Side-chain preferences of a minibinder against a hymenopteran J domain-containing protein

The target is a J domain-containing protein from Hymenoptera. Its binding site is a largely helical surface, on which nonpolar side chains lie among several glutamates, together with an adjoining loop. All structures and effects on binding described here are computed, not measured.

Target sequence: MHLISCKKNDFLITKTIQKISLYSSETPNKCWQCDYPYKSELFCQKCKTLQKPPENLDYFEILGVKKNYDIESKELHKKYTQLQNILHPDRFGRRTEKEQEYSANLSSLISKAFATLKHPLDRGIYLLKLNNLTISDTTKDLKPEFLMEIMEKSEEVEAASNDKDKIIKLIQEITAVLDELSKDISNAFNNDDLEKAKSLLVKMNYYATLDKVLKKTKQDLGIVD

Starting binder sequence: SPEEDFRRIMREARALGTLEERARHLRQNAMRVYYEWRRTGDPAVLEAYRKLTRELMYYYRQL

Structure prediction before any mutation:
């Protein structure tokens, strides 16, 4: 509901929307500063004071993106940047102490949501968590041959430790595997096959670990490709 | 026994000075234990292999 129409139409729309907001703990919600009714806006429509963030939002809701495994990277970054431009604590130095607390807490939550959702591995693990699934016991669901594939790849990673061309090639190979896994995970989530998504995310976790080692080695050696 | 072998491998790894040395030790032993499982089919050997793999990945995440 937009603020410009605070006349009779807003009043009638507020009555119509009452049942949508009935799950609020104290309905309707009230601005902590001036008691003006509000629903879910960040700022009170009357006094413009920053409100306490809801505690039960998932990361997709916090960032205002669709709850999907497939997220357009540019759109996610845009949502993140827009929210931080409004809510970063640097904007609240001359606001009330309560607003400073809320802005700091919300800015931190937005950063955590972005950091989680921007990486395909962490995004997938988070989606599993929302469905009460984890990948904490990672080896029981994997064939021993896959684990041996990881061992062999890790031996290649160690052997390439000071060979720039091999490091670059290995990063490219592992990135290609991660990209293919990401597509397979997307398909699993789109088909609501959560056990398949879990199995694939376990595999992605192993390859992502090797990728992290290689990228650290690349950085430590000063390799620019 | 596979359990005794696992405990010995972990003790040896903890005695090494760097995370890289420990990870190399764990990887080499995990590969050996995998081929032992291939030869024997022994579920206890497979379990030791799985434990070594989890420990190796823990060390890699620390690097």
């Amino acid at each position: 509901m937009h603020l410009i129409s605070c006349k009779k139409n807003d009043f009638l729309i507020t009555k119509t929307i009452q049942k949508i907001s009935l799950y609020s703990s104290e309905t309707p919600n009230k601005c902590w500063q001036c008691d003006y009714p509000y629903k879910s806006e960040l700022f009170c429509q009357k006094c413009k004071t920053l409100q306490k963030p809801p505690e039960n939002l998932d990361y997709f809701e916090i960032l205002g993106v669709k709850k999907n495994y497939d997220i357009e990277s540019k759109e996610l970054h845009k949502k993140y940047t827009q929210l931080q431009n409004i809510l970063h604590p640097d904007r609240f130095g001359r606001r009330t102490e309560k607003e400073q607390e809320y802005s700091a807490n919300l800015s931190s939550l937005i950063s955590k949501a972005f950091a989680t959702l921007k990486h395909p591995l962490d995004r997938g693990i988070y989606l599993l968590k929302l469905n009460n699934l984890t990948i904490s016991d990672t080896t029981k669901d994997l064939k021993p041959e896959f684990l041996m594939e990881i061992m062999e790849k890790s031996e290649e990673v160690e052997a390439a430790s000071n060979d720039k061309d091999k490091i670059i090639k290995l990063i490219q190979e592992i990135t290609a595997v991660l990209d293919e896994l990401s597509k397979d995970i997307s398909n699993a989530f789109n088909n609501d096959d959560l056990e398949k998504a879990k199995s694939l995310l376990v595999k992605m976790n192993y390859y992502a670990t090797l990728d992290k080692v290689l990228k650290k080695t690349k950085q430590d050696l000063g390799i620019v490709d | 026994s596979p359990e005794e072998d696992f405990r010995r491998i972990m003790r040896e790894a903890r005695a090494l000075g760097t995370l890289e040395e420990r990870a190399r030790h764990l990887r080499q032993n995990a590969m050996r234990v995998y081929y032992e499982w291939r030869r024997t089919g022994d579920p206890a050997v497979l379990e030791a292999y799985r434990k070594l793999t989890r420990e190796l990945m823990y060390y890699y995440r620390q690097l």

On the target, the loop runs from Asp137 to Leu142, a helical stretch follows from Pro144 to Glu158, and a second stretch contributes Tyr206, Thr209, Leu210 and Val213. The 63-residue binder meets them with its second and third helices, and every residue numbered above 63 belongs to the target. Each variant is compared with the parent sequence, the best design up to that point.

The first variant, M31V+Y34R+L46I, has stronger predicted binding than the starting design. On binder helix 2, Met31 lay against target Met148, Met151 and Glu155, whereas Val31 only grazes Glu155. Arg34 gives up the tyrosine's contact with Pro144, keeps Met148 and forms a salt bridge with Glu155. On helix 3, Ile46 meets Pro144 as the leucine did. The gain cannot be assigned to any one mutation, and all three enter the parent sequence.

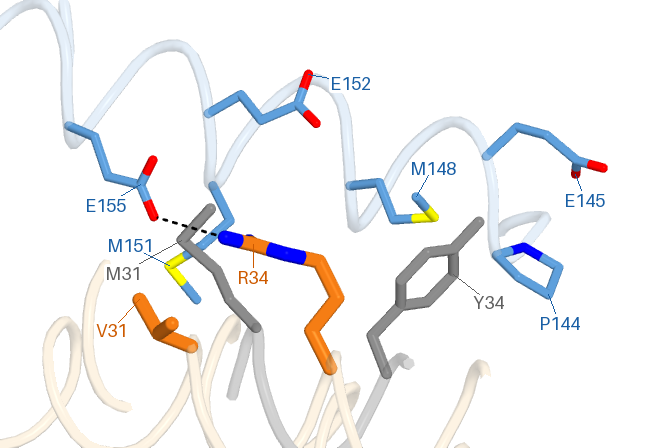
Y34R and M31V near target Pro144, Met148, Met151 and Glu155, with old side chains in gray, new ones in orange and target residues in blue. These views use one predicted model apiece and draw its polar contacts as dashes; a bond that most other predictions lack is treated as absent in the text.

R34Y+T53V is computed to be highly unfavorable. In the parent sequence, binder Arg34 pairs with target Glu155, and Thr53 on helix 3 sits against Leu147, Met151 and Tyr206. The variant cannot be placed reliably on the target, so there are no new contacts from which to explain the loss.

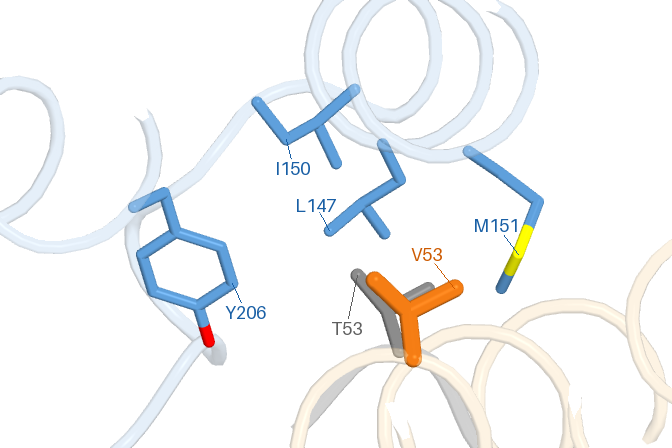
T53V, with the variant superimposed on the earlier design's pose, beside target Leu147, Ile150, Met151 and Tyr206.

With R34M+Y49F, predicted binding is reduced. Binder Met34 exchanges the salt bridge to target Glu155 for nonpolar contact with Met151, while Phe49 on helix 3 covers Leu147, Met148 and Met151 just as the tyrosine did. Nearby, Arg27 takes up the pairing with Glu155 and Thr53 loses Tyr206. Contacts change more at position 34 than at 49, which may implicate the methionine, although the two mutations are not separated.

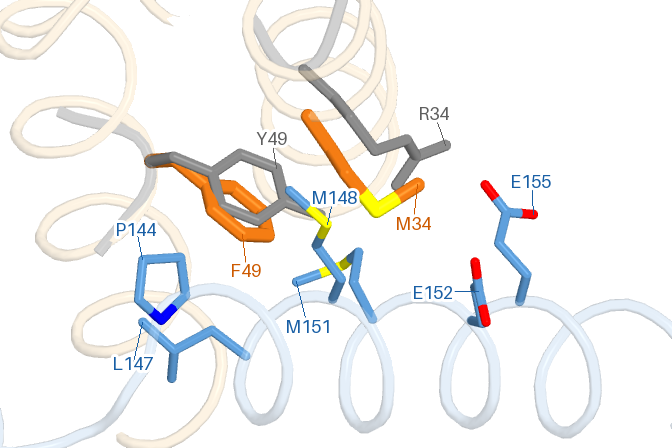
Y49F and R34M with target Leu147, Met148, Met151 and Glu155.

Y49I alone also gives weaker predicted binding. The binder's isoleucine still touches target Leu147 and Met148 but no longer reaches Met151, and a new hydrogen bond from Arg50 to the Leu142 backbone does not compensate. A short, branched side chain probably fills this nonpolar patch less well than a flat aromatic ring.

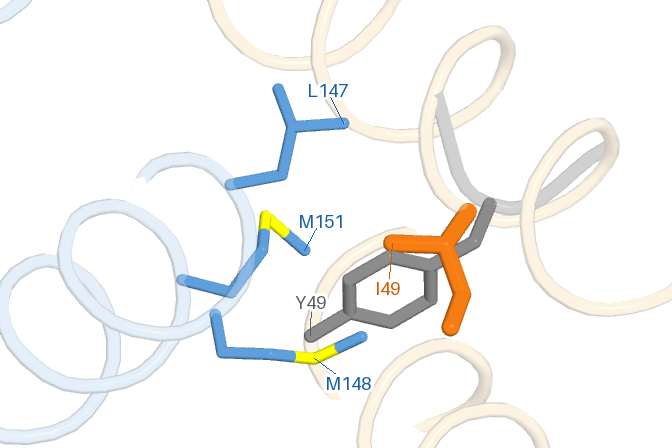
Y49I beside target Leu147, Met148 and Met151.

The helix 3 pair R54E+L56F is expected to enhance affinity. Binder Arg54 rested against target Asp137 and Thr139, whereas Glu54 contacts Thr138 and hydrogen bonds to both the side chain and backbone of Thr139. Phe56 retains the leucine's contact with Met151 and extends to Ser154. A carboxylate is a good acceptor for hydroxyl and amide groups, and a larger ring can bury more surface, so either mutation could be responsible. Both are carried forward.

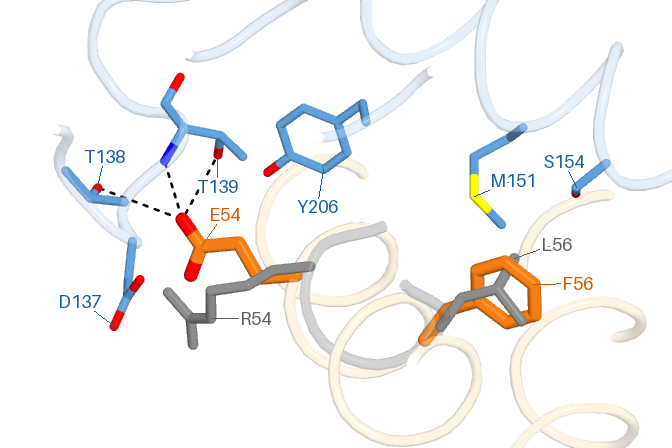
R54E and L56F with target Asp137, Thr138, Thr139, Met151 and Ser154.

On this new parent sequence, R34Y is computed to be favorable. The binder loses its salt bridges from this position to target Glu152 and Glu155, but the restored tyrosine lies across Pro144 and Met148, and Val31 also comes into contact with Met148. An aromatic ring against proline and methionine appears to be worth more here than ion pairs, which must compete with water. Tyr34 is kept. The result casts suspicion on T53V in the earlier R34Y+T53V variant, although that background was different.

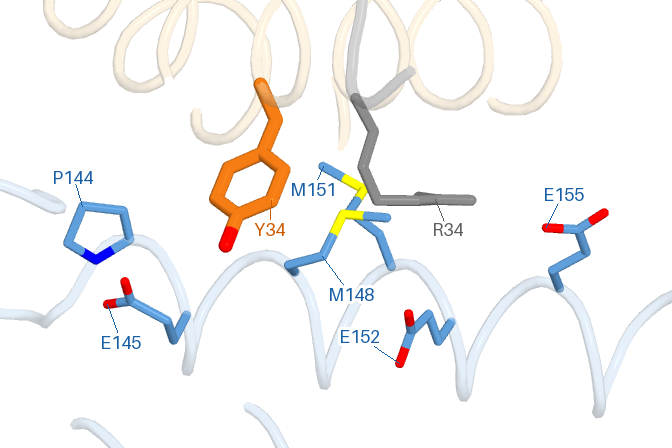
R34Y among target Pro144, Met148, Glu152 and Glu155.

Predicted binding is much weaker for R24H+Y34S. On binder helix 2, His24 offers target Glu158 a hydrogen bond in place of the arginine's salt bridge, and Ser34 touches Met148 but not Pro144. Other binder residues gain contact with Met148 without making up the deficit. The lost charge pairing and the missing ring are both plausible causes.

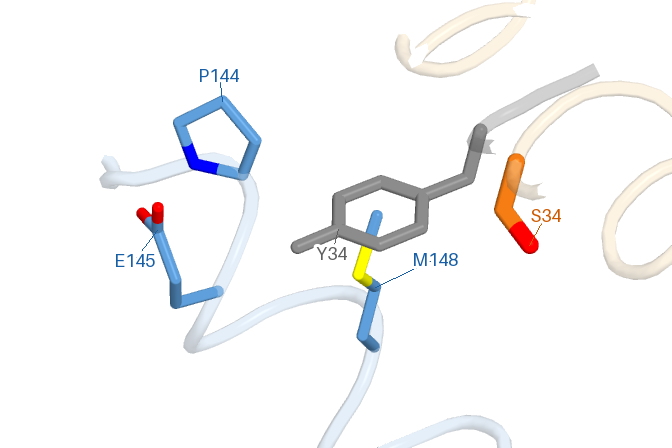
Y34S next to target Pro144, Glu145 and Met148.

Y49F by itself leaves predicted binding essentially unchanged. Binder Phe49 cannot make the tyrosine's hydrogen bond to the backbone of target Met148, but it rests against that residue and keeps Pro144 and Leu147. Taken with Y49I, this suggests that the ring matters more than its hydroxyl, and it makes R34M the likelier liability in R34M+Y49F. The parent sequence retains Tyr49.

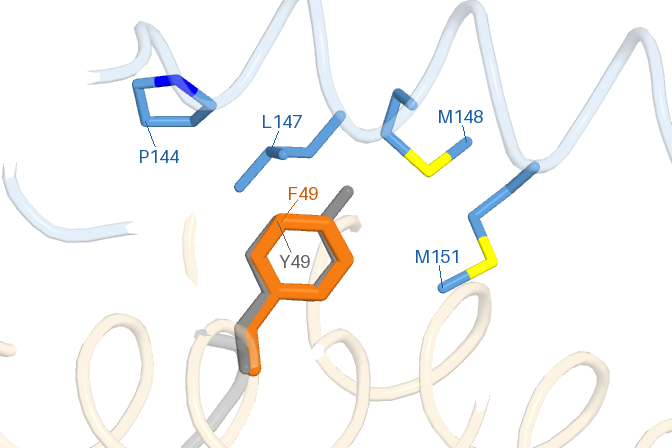
Y49F with target Pro144, Leu147, Met148 and Met151.

R27E is expected to reduce affinity sharply. Arg27 on binder helix 2 lies along target Met151, Ser154 and Glu155 and forms a salt bridge with Glu158. Glu27 preserves much of that contact, including a hydrogen bond to Ser154, but brings a negative charge close to Glu155 and Glu158. The replacement of attraction by repulsion is the most likely explanation.

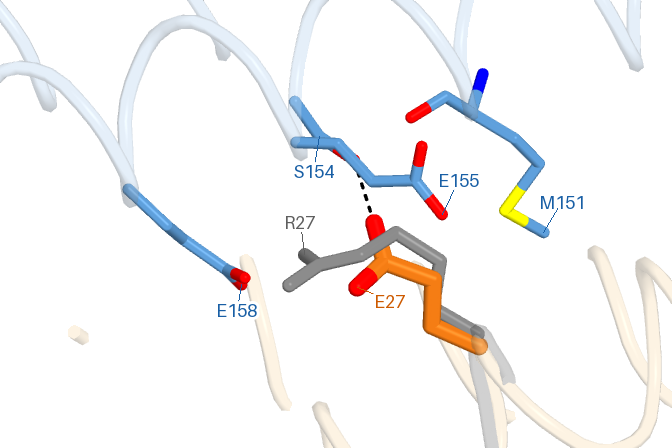
R27E facing target Met151, Ser154, Glu155 and Glu158.

For V31F, predicted binding is about the same as for the parent sequence. Binder Val31 touches only target Met148, while the phenylalanine also spreads over Met151, Glu152 and Glu155. The broader contact brings no evident benefit, so the valine stays.

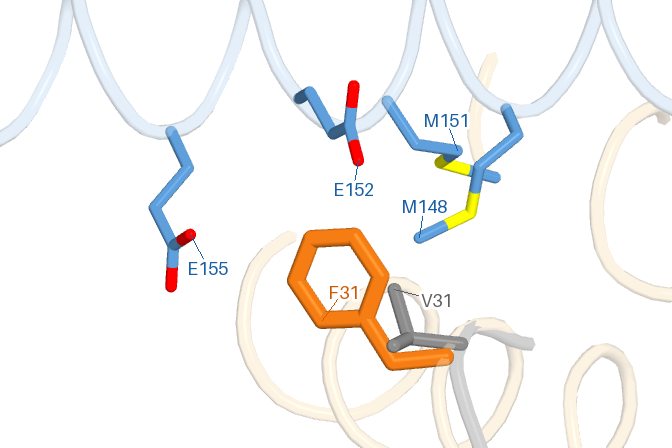
V31F beside target Met148, Met151, Glu152 and Glu155.

The triple mutation R27Q+Y35K+Y49I greatly reduces predicted binding. Binder Gln27 still hydrogen bonds to target Ser154 but has no charge to pair with Glu158, and Arg24 loses its salt bridge to that residue too. Lys35 drops the tyrosine's contact with Met148, and Ile49 keeps only Leu147. The individual shares are unknown, but the loss is consistent with a preference for positive charge at position 27 and a ring at 49.

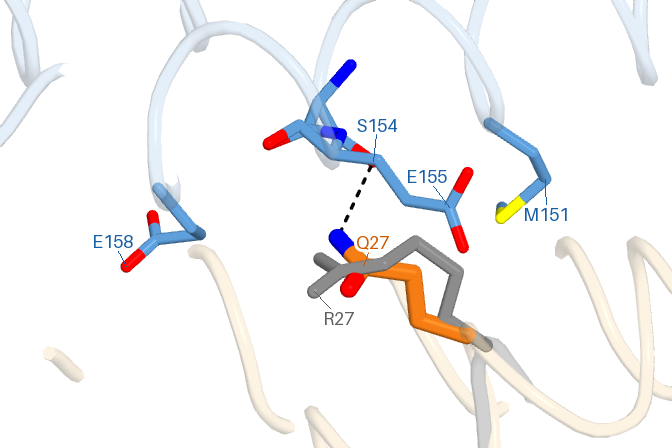
R27Q with target Met151, Ser154, Glu155 and Glu158.

R50L+E54H is computed to be roughly neutral. The hydrogen bonds from binder Arg50 to the backbone of target Thr139 and Leu142 disappear, as do those from Glu54 to Thr139. In their place, Leu50 touches Lys140 and bonds to Thr139 through its own backbone, and His54 lies against Asp137 and Thr139. The loop seems to accept more than one arrangement, though this one is not adopted.

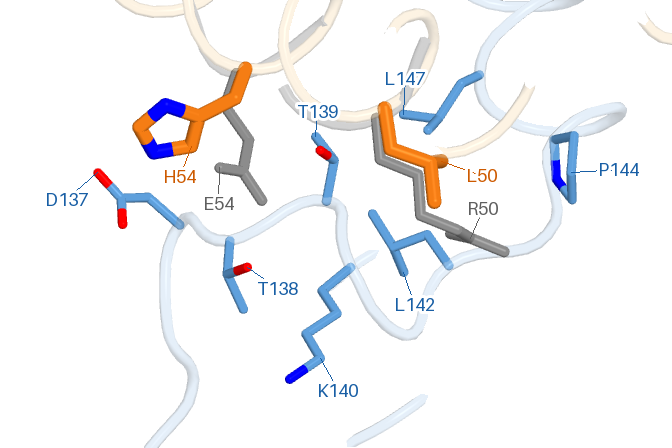
R50L and E54H along target Asp137, Thr138, Thr139, Lys140 and Leu142.

Y34N+Y35V+R50W weakens predicted binding. Binder Asn34 keeps target Met148 but loses Pro144, and Val35 has no consistent contact with the target. Trp50 leans on Thr139 and Lys140 without the arginine's hydrogen bonds to the loop backbone. Removing the aromatic cover from Pro144 and Met148 is a reasonable explanation, but the tryptophan may contribute.

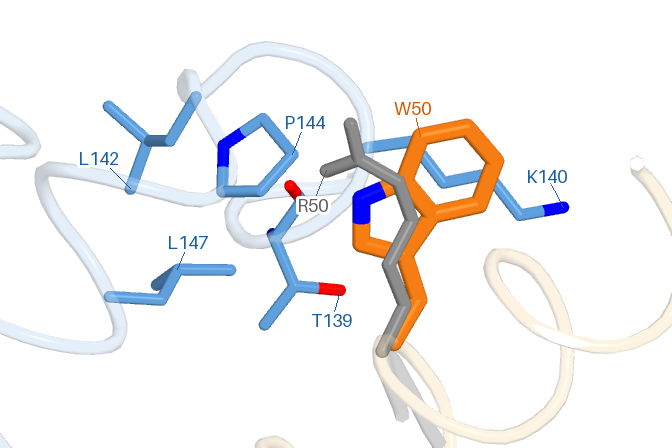
R50W near target Thr139, Lys140 and Leu142.

V31K makes no appreciable difference to predicted binding. The binder's lysine maintains contact with target Met148 and adds a salt bridge to Glu155, while Tyr35 loses Met148. Since valine, phenylalanine and lysine fare alike, position 31 appears permissive, and the parent sequence stands.

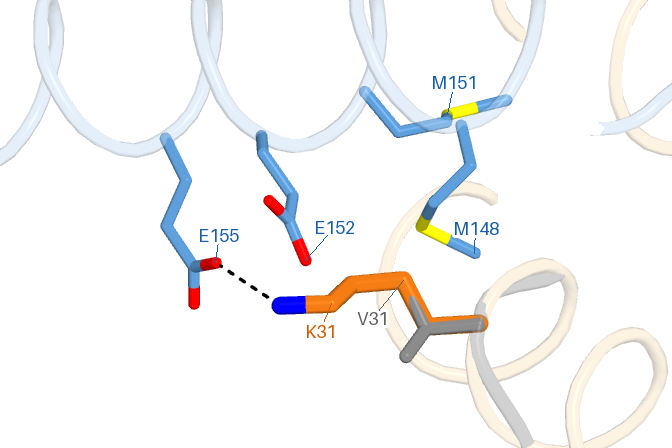
V31K among target Met148, Met151, Glu152 and Glu155.

A large loss of affinity is expected from E54R+Y60R. Tyr60, near the end of binder helix 3, nestles among target Ser154, Thr209, Leu210 and Val213, whereas Arg60 only brushes Ser154, Val157 and Val213. Arg54 trades the hydrogen bonds to Thr139 for a salt bridge with Asp137. A flexible, charged side chain is probably a poor substitute for a ring in the largely nonpolar site around position 60, although the reversion at 54 may share the cost.

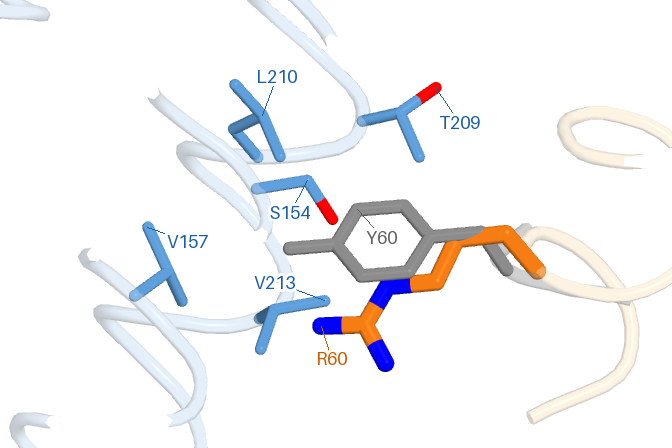
Y60R with target Ser154, Val157, Thr209, Leu210 and Val213.

With Y35K+T53W, predicted binding is little changed. Binder Trp53 keeps the threonine's contacts, adds target Ile150 and Tyr206, and hydrogen bonds to the Leu147 backbone, while Lys35 again lacks the contact with Met148. The mutations may each be neutral or may offset one another, and neither is retained. Position 53 evidently has room for a large ring, which leaves the earlier result with valine unexplained.

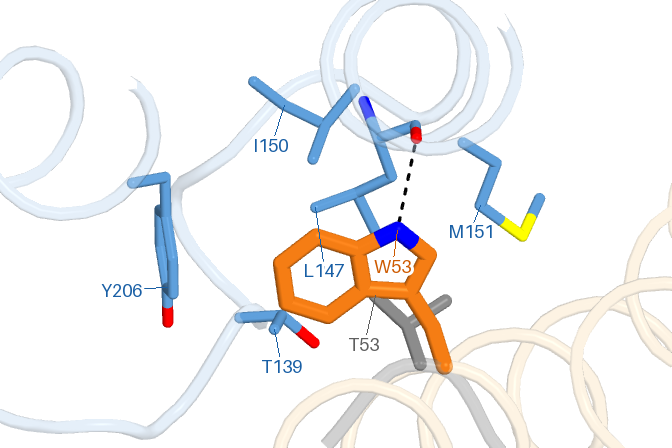
T53W beside target Thr139, Leu147, Ile150, Met151 and Tyr206.

The best design overall is therefore the parent sequence established by the single mutation R34Y. It differs from the start by M31V+L46I+R54E+L56F, its interface is modelled with confidence, and its predicted binding is much stronger than that of the starting design.

Final binder sequence: SPEEDFRRIMREARALGTLEERARHLRQNAVRVYYEWRRTGDPAVIEAYRKLTEEFMYYYRQL

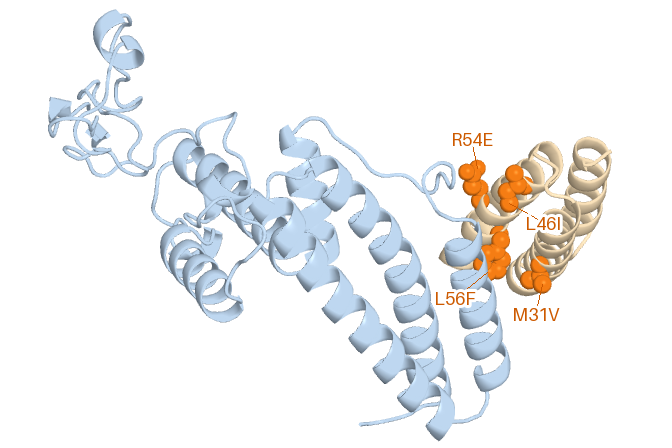
The whole final complex, with the target in pale blue, the binder in pale orange and the side chains that differ from the start as orange spheres.

Against this target, the predictions favor a binder that combines aromatic rings on the nonpolar surface with positive charge at its acidic edge. The preferred rings are Tyr34 over target Pro144 and Met148, tyrosine or phenylalanine at position 49 beside Leu147, and probably Tyr60 against Thr209, Leu210 and Val213. The charge comes from Arg27 and, on less direct evidence, Arg24, both paired with target Glu158. Glu54 at the loop and Phe56 on Met151 are favored as a pair. There is more freedom at position 31, and in some combinations at 35, 50, 53 and 54, where extra contacts need not improve predicted binding. The predictions argue most clearly against an acidic residue at 27 and isoleucine at 49. They also disfavor combinations that put small polar residues at 34, valine at 53 or arginine at 60, or that remove the arginines facing Glu158.